Engineer: The target is ArsR, a DNA-binding transcriptional repressor from Methanocella.

Target sequence: MNEQCINPYPLTKEVSEALDLIKAKDSKAVADVFHAIADPARVKIIEALGHRELCVCVLVELTGLQYSALSYHLKQLKDAGLIASKKEGTYLIYKLTSKGRSFQKLILRYDGGA

Starting minibinder: SKEAVYRRMRYIFDFLLEMVKKLQNGEVLSEADKKRVEEYIEEAERLLRENAEIDDEEMEDAYFKLDFFKHMIRKLMREQAEEAARN

Here is the predicted structure of the unmutated complex.
Amino acid sequence: MNEQCINPYPLTKEVSEALDLIKAKDSKAVADVFHAIADPARVKIIEALGHRELCVCVLVELTGLQYSALSYHLKQLKDAGLIASKKEGTYLIYKLTSKGRSFQKLILRYDGGA
Amino acid sequence: SKEAVYRRMRYIFDFLLEMVKKLQNGEVLSEADKKRVEEYIEEAERLLRENAEIDDEEMEDAYFKLDFFKHMIRKLMREQAEEAARN
């Protein structure tokens, strides 16, 4: 019978309480967002949208993707709440959400702030 | 009528997709196909404007396809013309 695991570094009450909170929460939502950006094309799209709202034609030129691949990537980002679209005339314009902006800033920091 | 709009748009986009495939394979579009491309793009734009109040996923996909196919056809035809002019 194993009543407690023994950590070589003592678990203070403060740390133990933090671990209990982490154990109780569902991290799937956060993981799903990281999964949605875990693709070179999707990272590129998020970074580009940080500069300006963009139409499909610009995103086609940026990525070089065929229709189905670009549509798939944009849907993944949209479903994760990172980008949104709006109609303008006969165009579909994409933009970052506030959540998407947070991740775009993270991408810039990871790339060494260049 | 919503069904009729979507049916017409699907027909148009199937044709435009076929034109993109031909151009990607290096084919030169016939004058009849070039004219039909222009006519179908204008019709699709009209259908979007006339039905701008519809805000479902299928209509959003139509906006995406139109922008994508319009851009690709014009780009590929321009590149084909530039290649021909170099020779």
């Amino acid at each position: 019978m194993n009543e407690q695991c023994i950590n070589p570094y003592p678990l203070t009450k403060e740390v133990s309480e933090a671990l209990d909170l982490i154990k109780a929460k569902d991290s799937k939502a956060v993981a799903d967002v990281f999964h949605a950006i875990a693709d070179p094309a999707r990272v590129k799209i998020i970074e580009a949208l940080g500069h300006r709202e963009l139409c499909v034609c610009v995103l086609v030129e940026l990525t070089g993707l065929q229709y189905s691949a670009l549509s798939y990537h944009l849907k993944q980002l949209k479903d994760a709440g990172l980008i949104a679209s709006k109609k303008e005339g006969t165009y579909l314009i994409y933009k970052l959400t506030s959540k998407g902006r947070s991740f775009q800033k993270l991408i810039l920091r990871y790339d060494g702030g260049a | 009528s919503k069904e009729a709009v979507y049916r017409r748009m699907r027909y148009i986009f199937d044709f435009l997709l076929e034109m993109v495939k031909k151009l990607q394979n290096g084919e030169v579009l016939s004058e009849a196909d070039k004219k039909r491309v222009e006519e179908y793009i204008e019709e699709a734009e009209r259908l979007l404007r006339e039905n701008a109040e519809i805000d479902d996923e299928e209509m959003e996909d139509a906006y995406f396809k139109l922008d994508f196919f319009k851009h690709m056809i014009r780009k590929l035809m321009r590149e084909q013309a530039e290649e021909a002019a170099r020779n």

Where is the site?

Analyst: It spans target helices bearing Val56, Val60 and Tyr67, and two strands linked by the Gly89–Thr90 loop. All structures and effects discussed here are model predictions, plausible but unconfirmed by measurement.

Engineer: What does L48M do in the binder's second helix?

Analyst: Predicted affinity is about unchanged. Leucine rests against target Thr90, while methionine only grazes it. The starting design remains the parent sequence, the best so far.

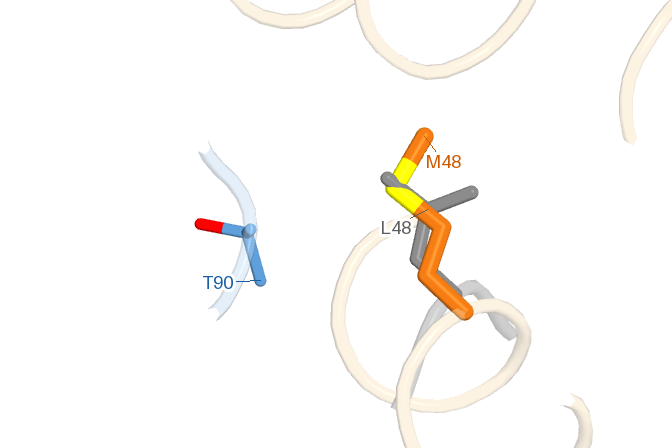
L48M beside target Thr90, with the old side chain gray, the new one orange and target residues blue. These views use one predicted model apiece and draw its polar contacts as dashes; only those that persist from model to model count as bonds in the text.

Engineer: And Y63F, in the third helix?

Analyst: Computed binding holds steady, so it is not adopted. Either ring meets target Lys87, Thr90 and Tyr91, suggesting the hydroxyl adds little.

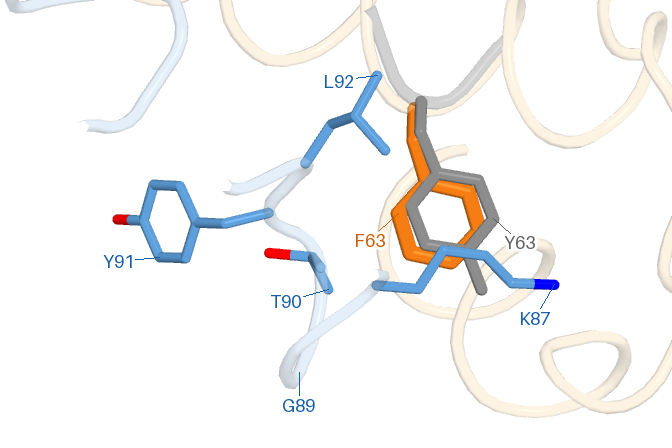
Y63F with target Lys87, Thr90 and Tyr91.

Engineer: What about E60V+D61I, in the same helix?

Analyst: Predicted binding is far weaker. In the parent sequence, Glu60 forms a salt bridge with target Lys78 and hydrogen-bonds to target Ser85, while Asp61 hydrogen-bonds to target Tyr67. The variant cannot be placed reliably, probably because hydrophobic side chains cannot satisfy these polar partners, though neither replacement is isolated.

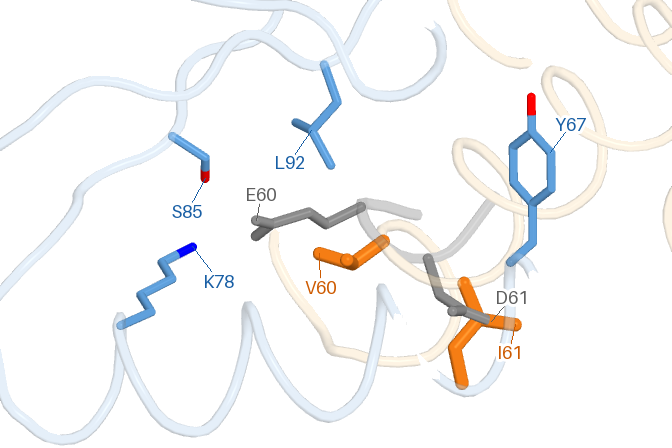
E60V+D61I with target Tyr67, Lys78 and Ser85.

Engineer: How does L17E+D67N fare?

Analyst: It outperforms the parent sequence in silico and takes its place. Binder position 17, in the first helix, has no lasting contact either way. Binder Asn67 stays against target Val56 and Tyr91, but its hydrogen bond shifts from the Val56 backbone to that of Thr90. A neutral amide may suit this partly nonpolar spot, although either replacement could be responsible.

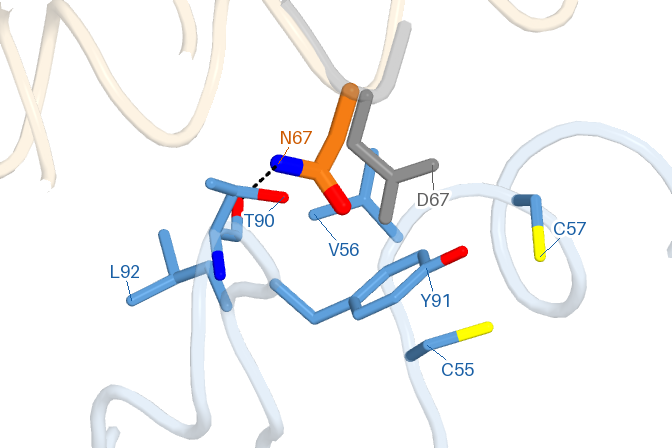
D67N with target Val56, Thr90 and Tyr91.

Engineer: And F13A+A52E+Y63F?

Analyst: Predicted affinity increases, and all three are carried forward. Binder position 13 makes no persistent contact before or after, and loop residue Glu52 brushes target Lys87, unlike alanine. Binder Phe63 keeps target Lys87 but loses Thr90 and Leu92. These contacts offer no clear explanation, and no single replacement earns the credit.

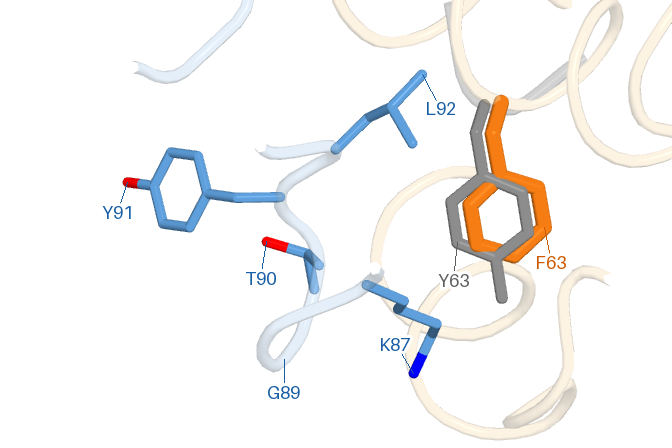
Y63F with target Lys87, Thr90 and Leu92.

Engineer: What happens with E52W+F68L?

Analyst: Computed binding goes down sharply. Binder Trp52 gains a backbone hydrogen bond to target Lys87. In the third helix, Phe68 covers target Val56, Val60, Gln66, Tyr67 and Leu70, whereas leucine misses Gln66 and Leu70. Poorer filling of that patch is the likely cause.

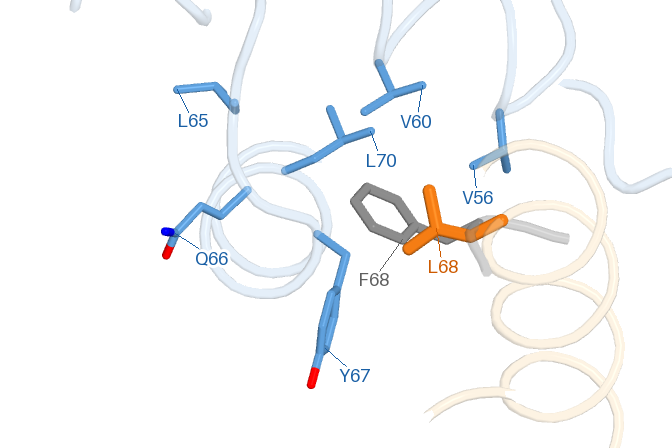
F68L with target Val56, Val60, Gln66, Tyr67 and Leu70.

Engineer: And next door, F69V?

Analyst: It is expected to reduce affinity. Binder Phe69 leans on target Tyr67, and valine loses that contact, presumably being too short. Binder Phe68 also parts from target Val56.

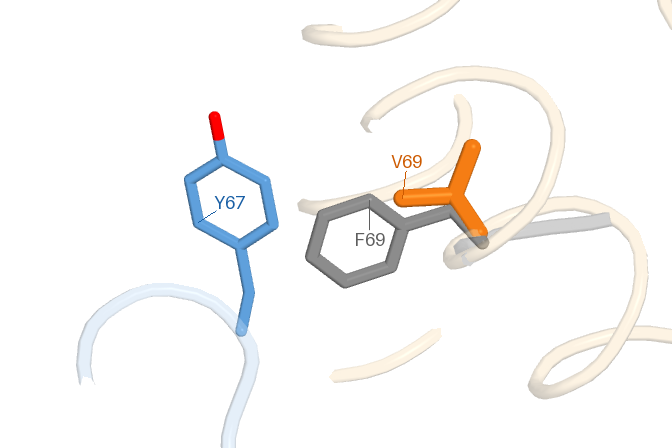
F69V with target Tyr67.

Engineer: What does Y11E do in the first helix?

Analyst: Predicted binding is much the same, and the parent sequence stays. Neither side chain consistently reaches the target.

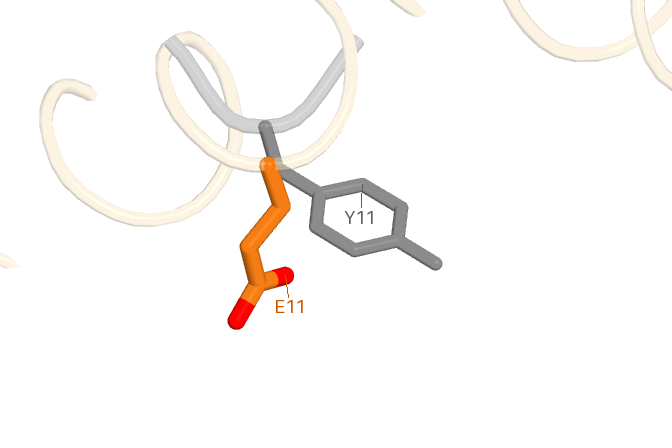
Y11E, with no target residue near enough to draw.

Engineer: How about L48I+M72L?

Analyst: It roughly matches the parent sequence in silico and is not kept. Binder Ile48 preserves the contact with target Thr90 and the backbone hydrogen bond to target Lys87, while Leu72 gives up only methionine's faint touch on target Val60. Both replacements conserve hydrophobic character, which may explain the tolerance.

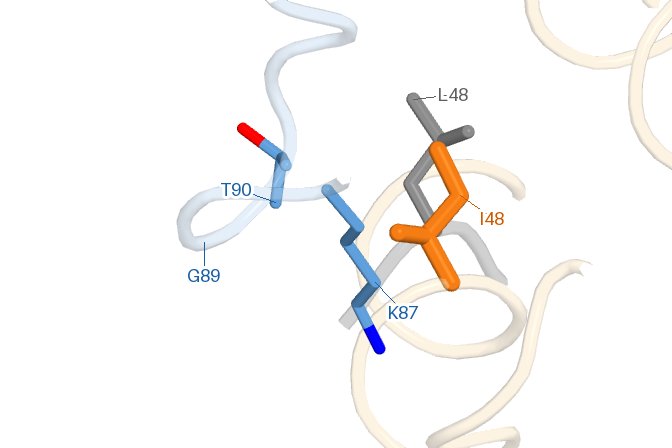
L48I with target Lys87 and Thr90.

Engineer: And L48K?

Analyst: Predicted affinity decreases greatly. Leucine lies against target Thr90, but with lysine no dependable binding arrangement emerges. A positive charge near target Lys87 may be repelled, or may disturb the binder's own packing.

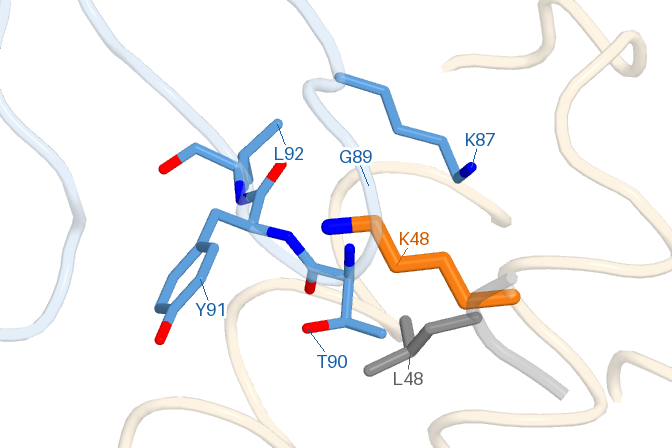
L48K laid onto the earlier design's pose, with target Lys87 and Thr90.

Engineer: What comes of E52W+F64H+F68L?

Analyst: It underperforms badly in silico. Binder Trp52 again bonds through its backbone to target Lys87, and Leu68 again covers less. Binder Phe64 nestles among target Val56, Tyr67, Leu70, Ser71, Leu74 and Leu92; histidine hydrogen-bonds to target Tyr67 and Tyr94 but loses the leucines. A polar ring seems ill suited there, yet E52W+F68L already fares very poorly, so histidine's own cost is unknown.

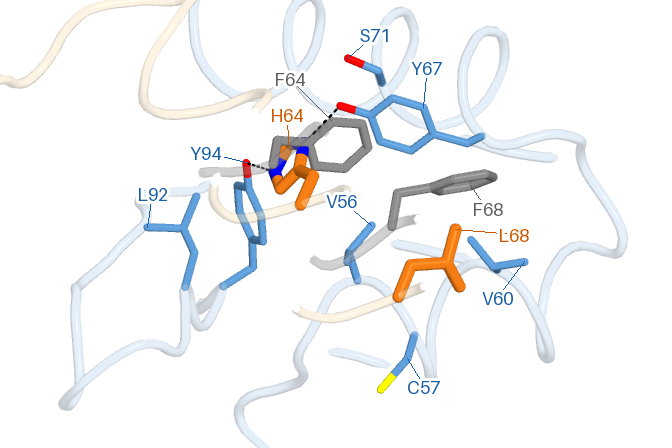
F64H+F68L with target Val56, Tyr67, Leu92 and Tyr94.

Engineer: And F68V+H71V, both in the third helix?

Analyst: Predicted binding is much weaker. Binder Val68 retains only target Val56 and Tyr67. Binder His71 lies against target Cys57, Val60 and Glu61 and hydrogen-bonds to that glutamate, while valine reaches only Cys57. Together, the smaller side chains probably leave this surface underfilled.

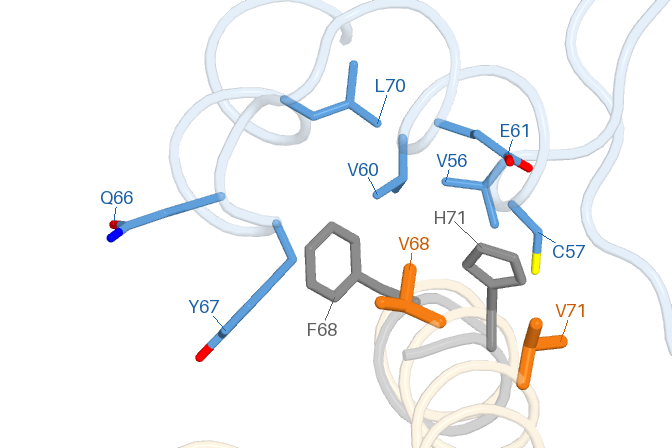
F68V+H71V with target Val56, Cys57, Val60, Glu61 and Tyr67.

Engineer: What about H71R alone?

Analyst: Computed binding goes down. Arginine forms a salt bridge with target Glu61 but loses histidine's contact with target Val60. The ring's fit appears to matter more than charge pairing.

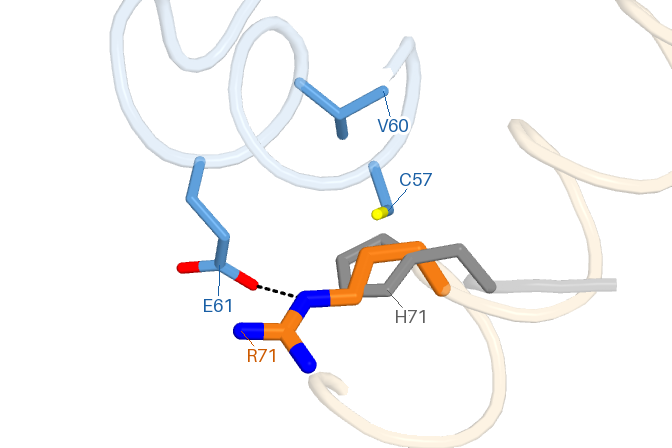
H71R with target Cys57, Val60 and Glu61.

Engineer: How does L48M fare in the current parent sequence?

Analyst: Predicted affinity increases, and this variant becomes the parent sequence. Methionine stays against target Thr90, though the backbone hydrogen bond to target Lys87 goes. Binder Glu45 and Asn67 gain contacts with target Thr90 and Tyr91, respectively. Since L48M is neutral in the starting design, its benefit apparently depends on the intervening replacements.

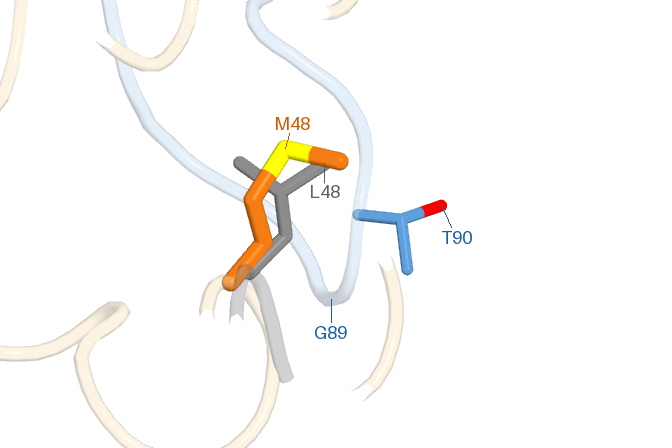
L48M with target Gly89 and Thr90.

Engineer: And E52W+H71Y?

Analyst: Computed binding stays level, so neither is retained. Binder Trp52 trades glutamate's hydrogen bond to the target Gly89 backbone for contact along Lys87, Glu88 and Gly89. Binder Tyr71 keeps target Cys57, Val60 and the hydrogen bond to Glu61, consistent with a polar ring suiting this position.

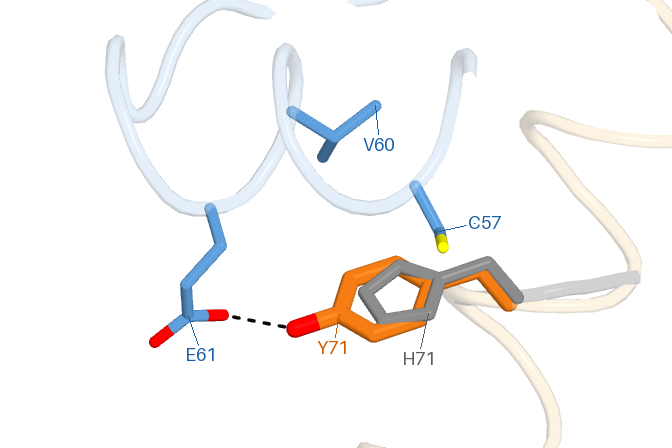
H71Y with target Cys57, Val60 and Glu61.

Engineer: What does F63Q+N67K do?

Analyst: The pair is expected to reduce affinity. Binder Gln63 loses the ring's contact with target Lys87, and binder Lys67 loses target Tyr91 and asparagine's hydrogen bond to the Leu92 backbone. Both hydrogen-bond to target Thr90, apparently without compensating, but their effects cannot be separated.

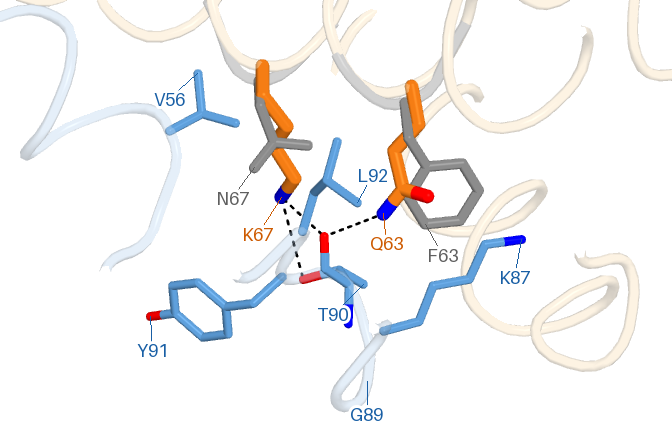
F63Q+N67K with target Lys87, Thr90, Tyr91 and Leu92.

Engineer: Which design is best overall?

Analyst: The one carrying F13A+L17E+L48M+A52E+Y63F+D67N. It far outperforms the start in silico, with a confidently modelled interface.

Final sequence: SKEAVYRRMRYIADFLEEMVKKLQNGEVLSEADKKRVEEYIEEAERLMRENEEIDDEEMEDAFFKLNFFKHMIRKLMREQAEEAARN

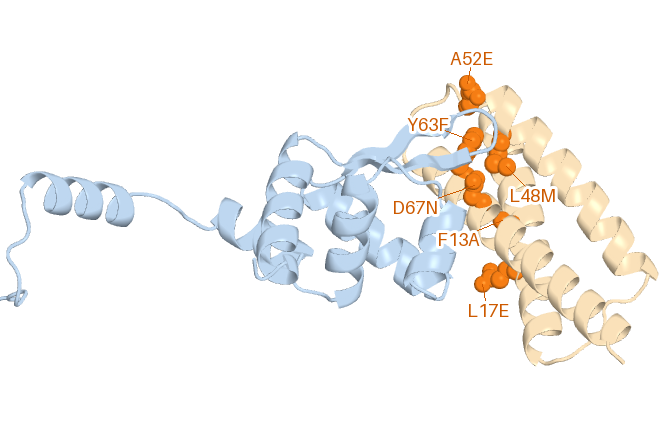
The final complex, with the target pale blue, the binder pale orange and side chains differing from the start as orange spheres.

Engineer: So what does this target want from a binder?

Analyst: The predictions favor a helix with an aromatic center: binder Phe64, Phe68 and Phe69 around target Tyr67 and its hydrophobic neighbors, plus a polar ring at 71 against target Val60 and Glu61. Salt bridges flank it, from binder Glu57, Glu60 and Asp61 to target Lys75 and Lys78, and from binder Lys75 to target Glu61.

Facing the target's strands and loop, they favor a hydrophobic residue at binder position 48, methionine in this background, along with Phe63 and Asn67, though those two show gains only in combinations. They disfavor lysine at 48, arginine at 71 and valine at 69, as well as variants that shrink Phe68, make both 60 and 61 hydrophobic, or pair Gln63 with Lys67.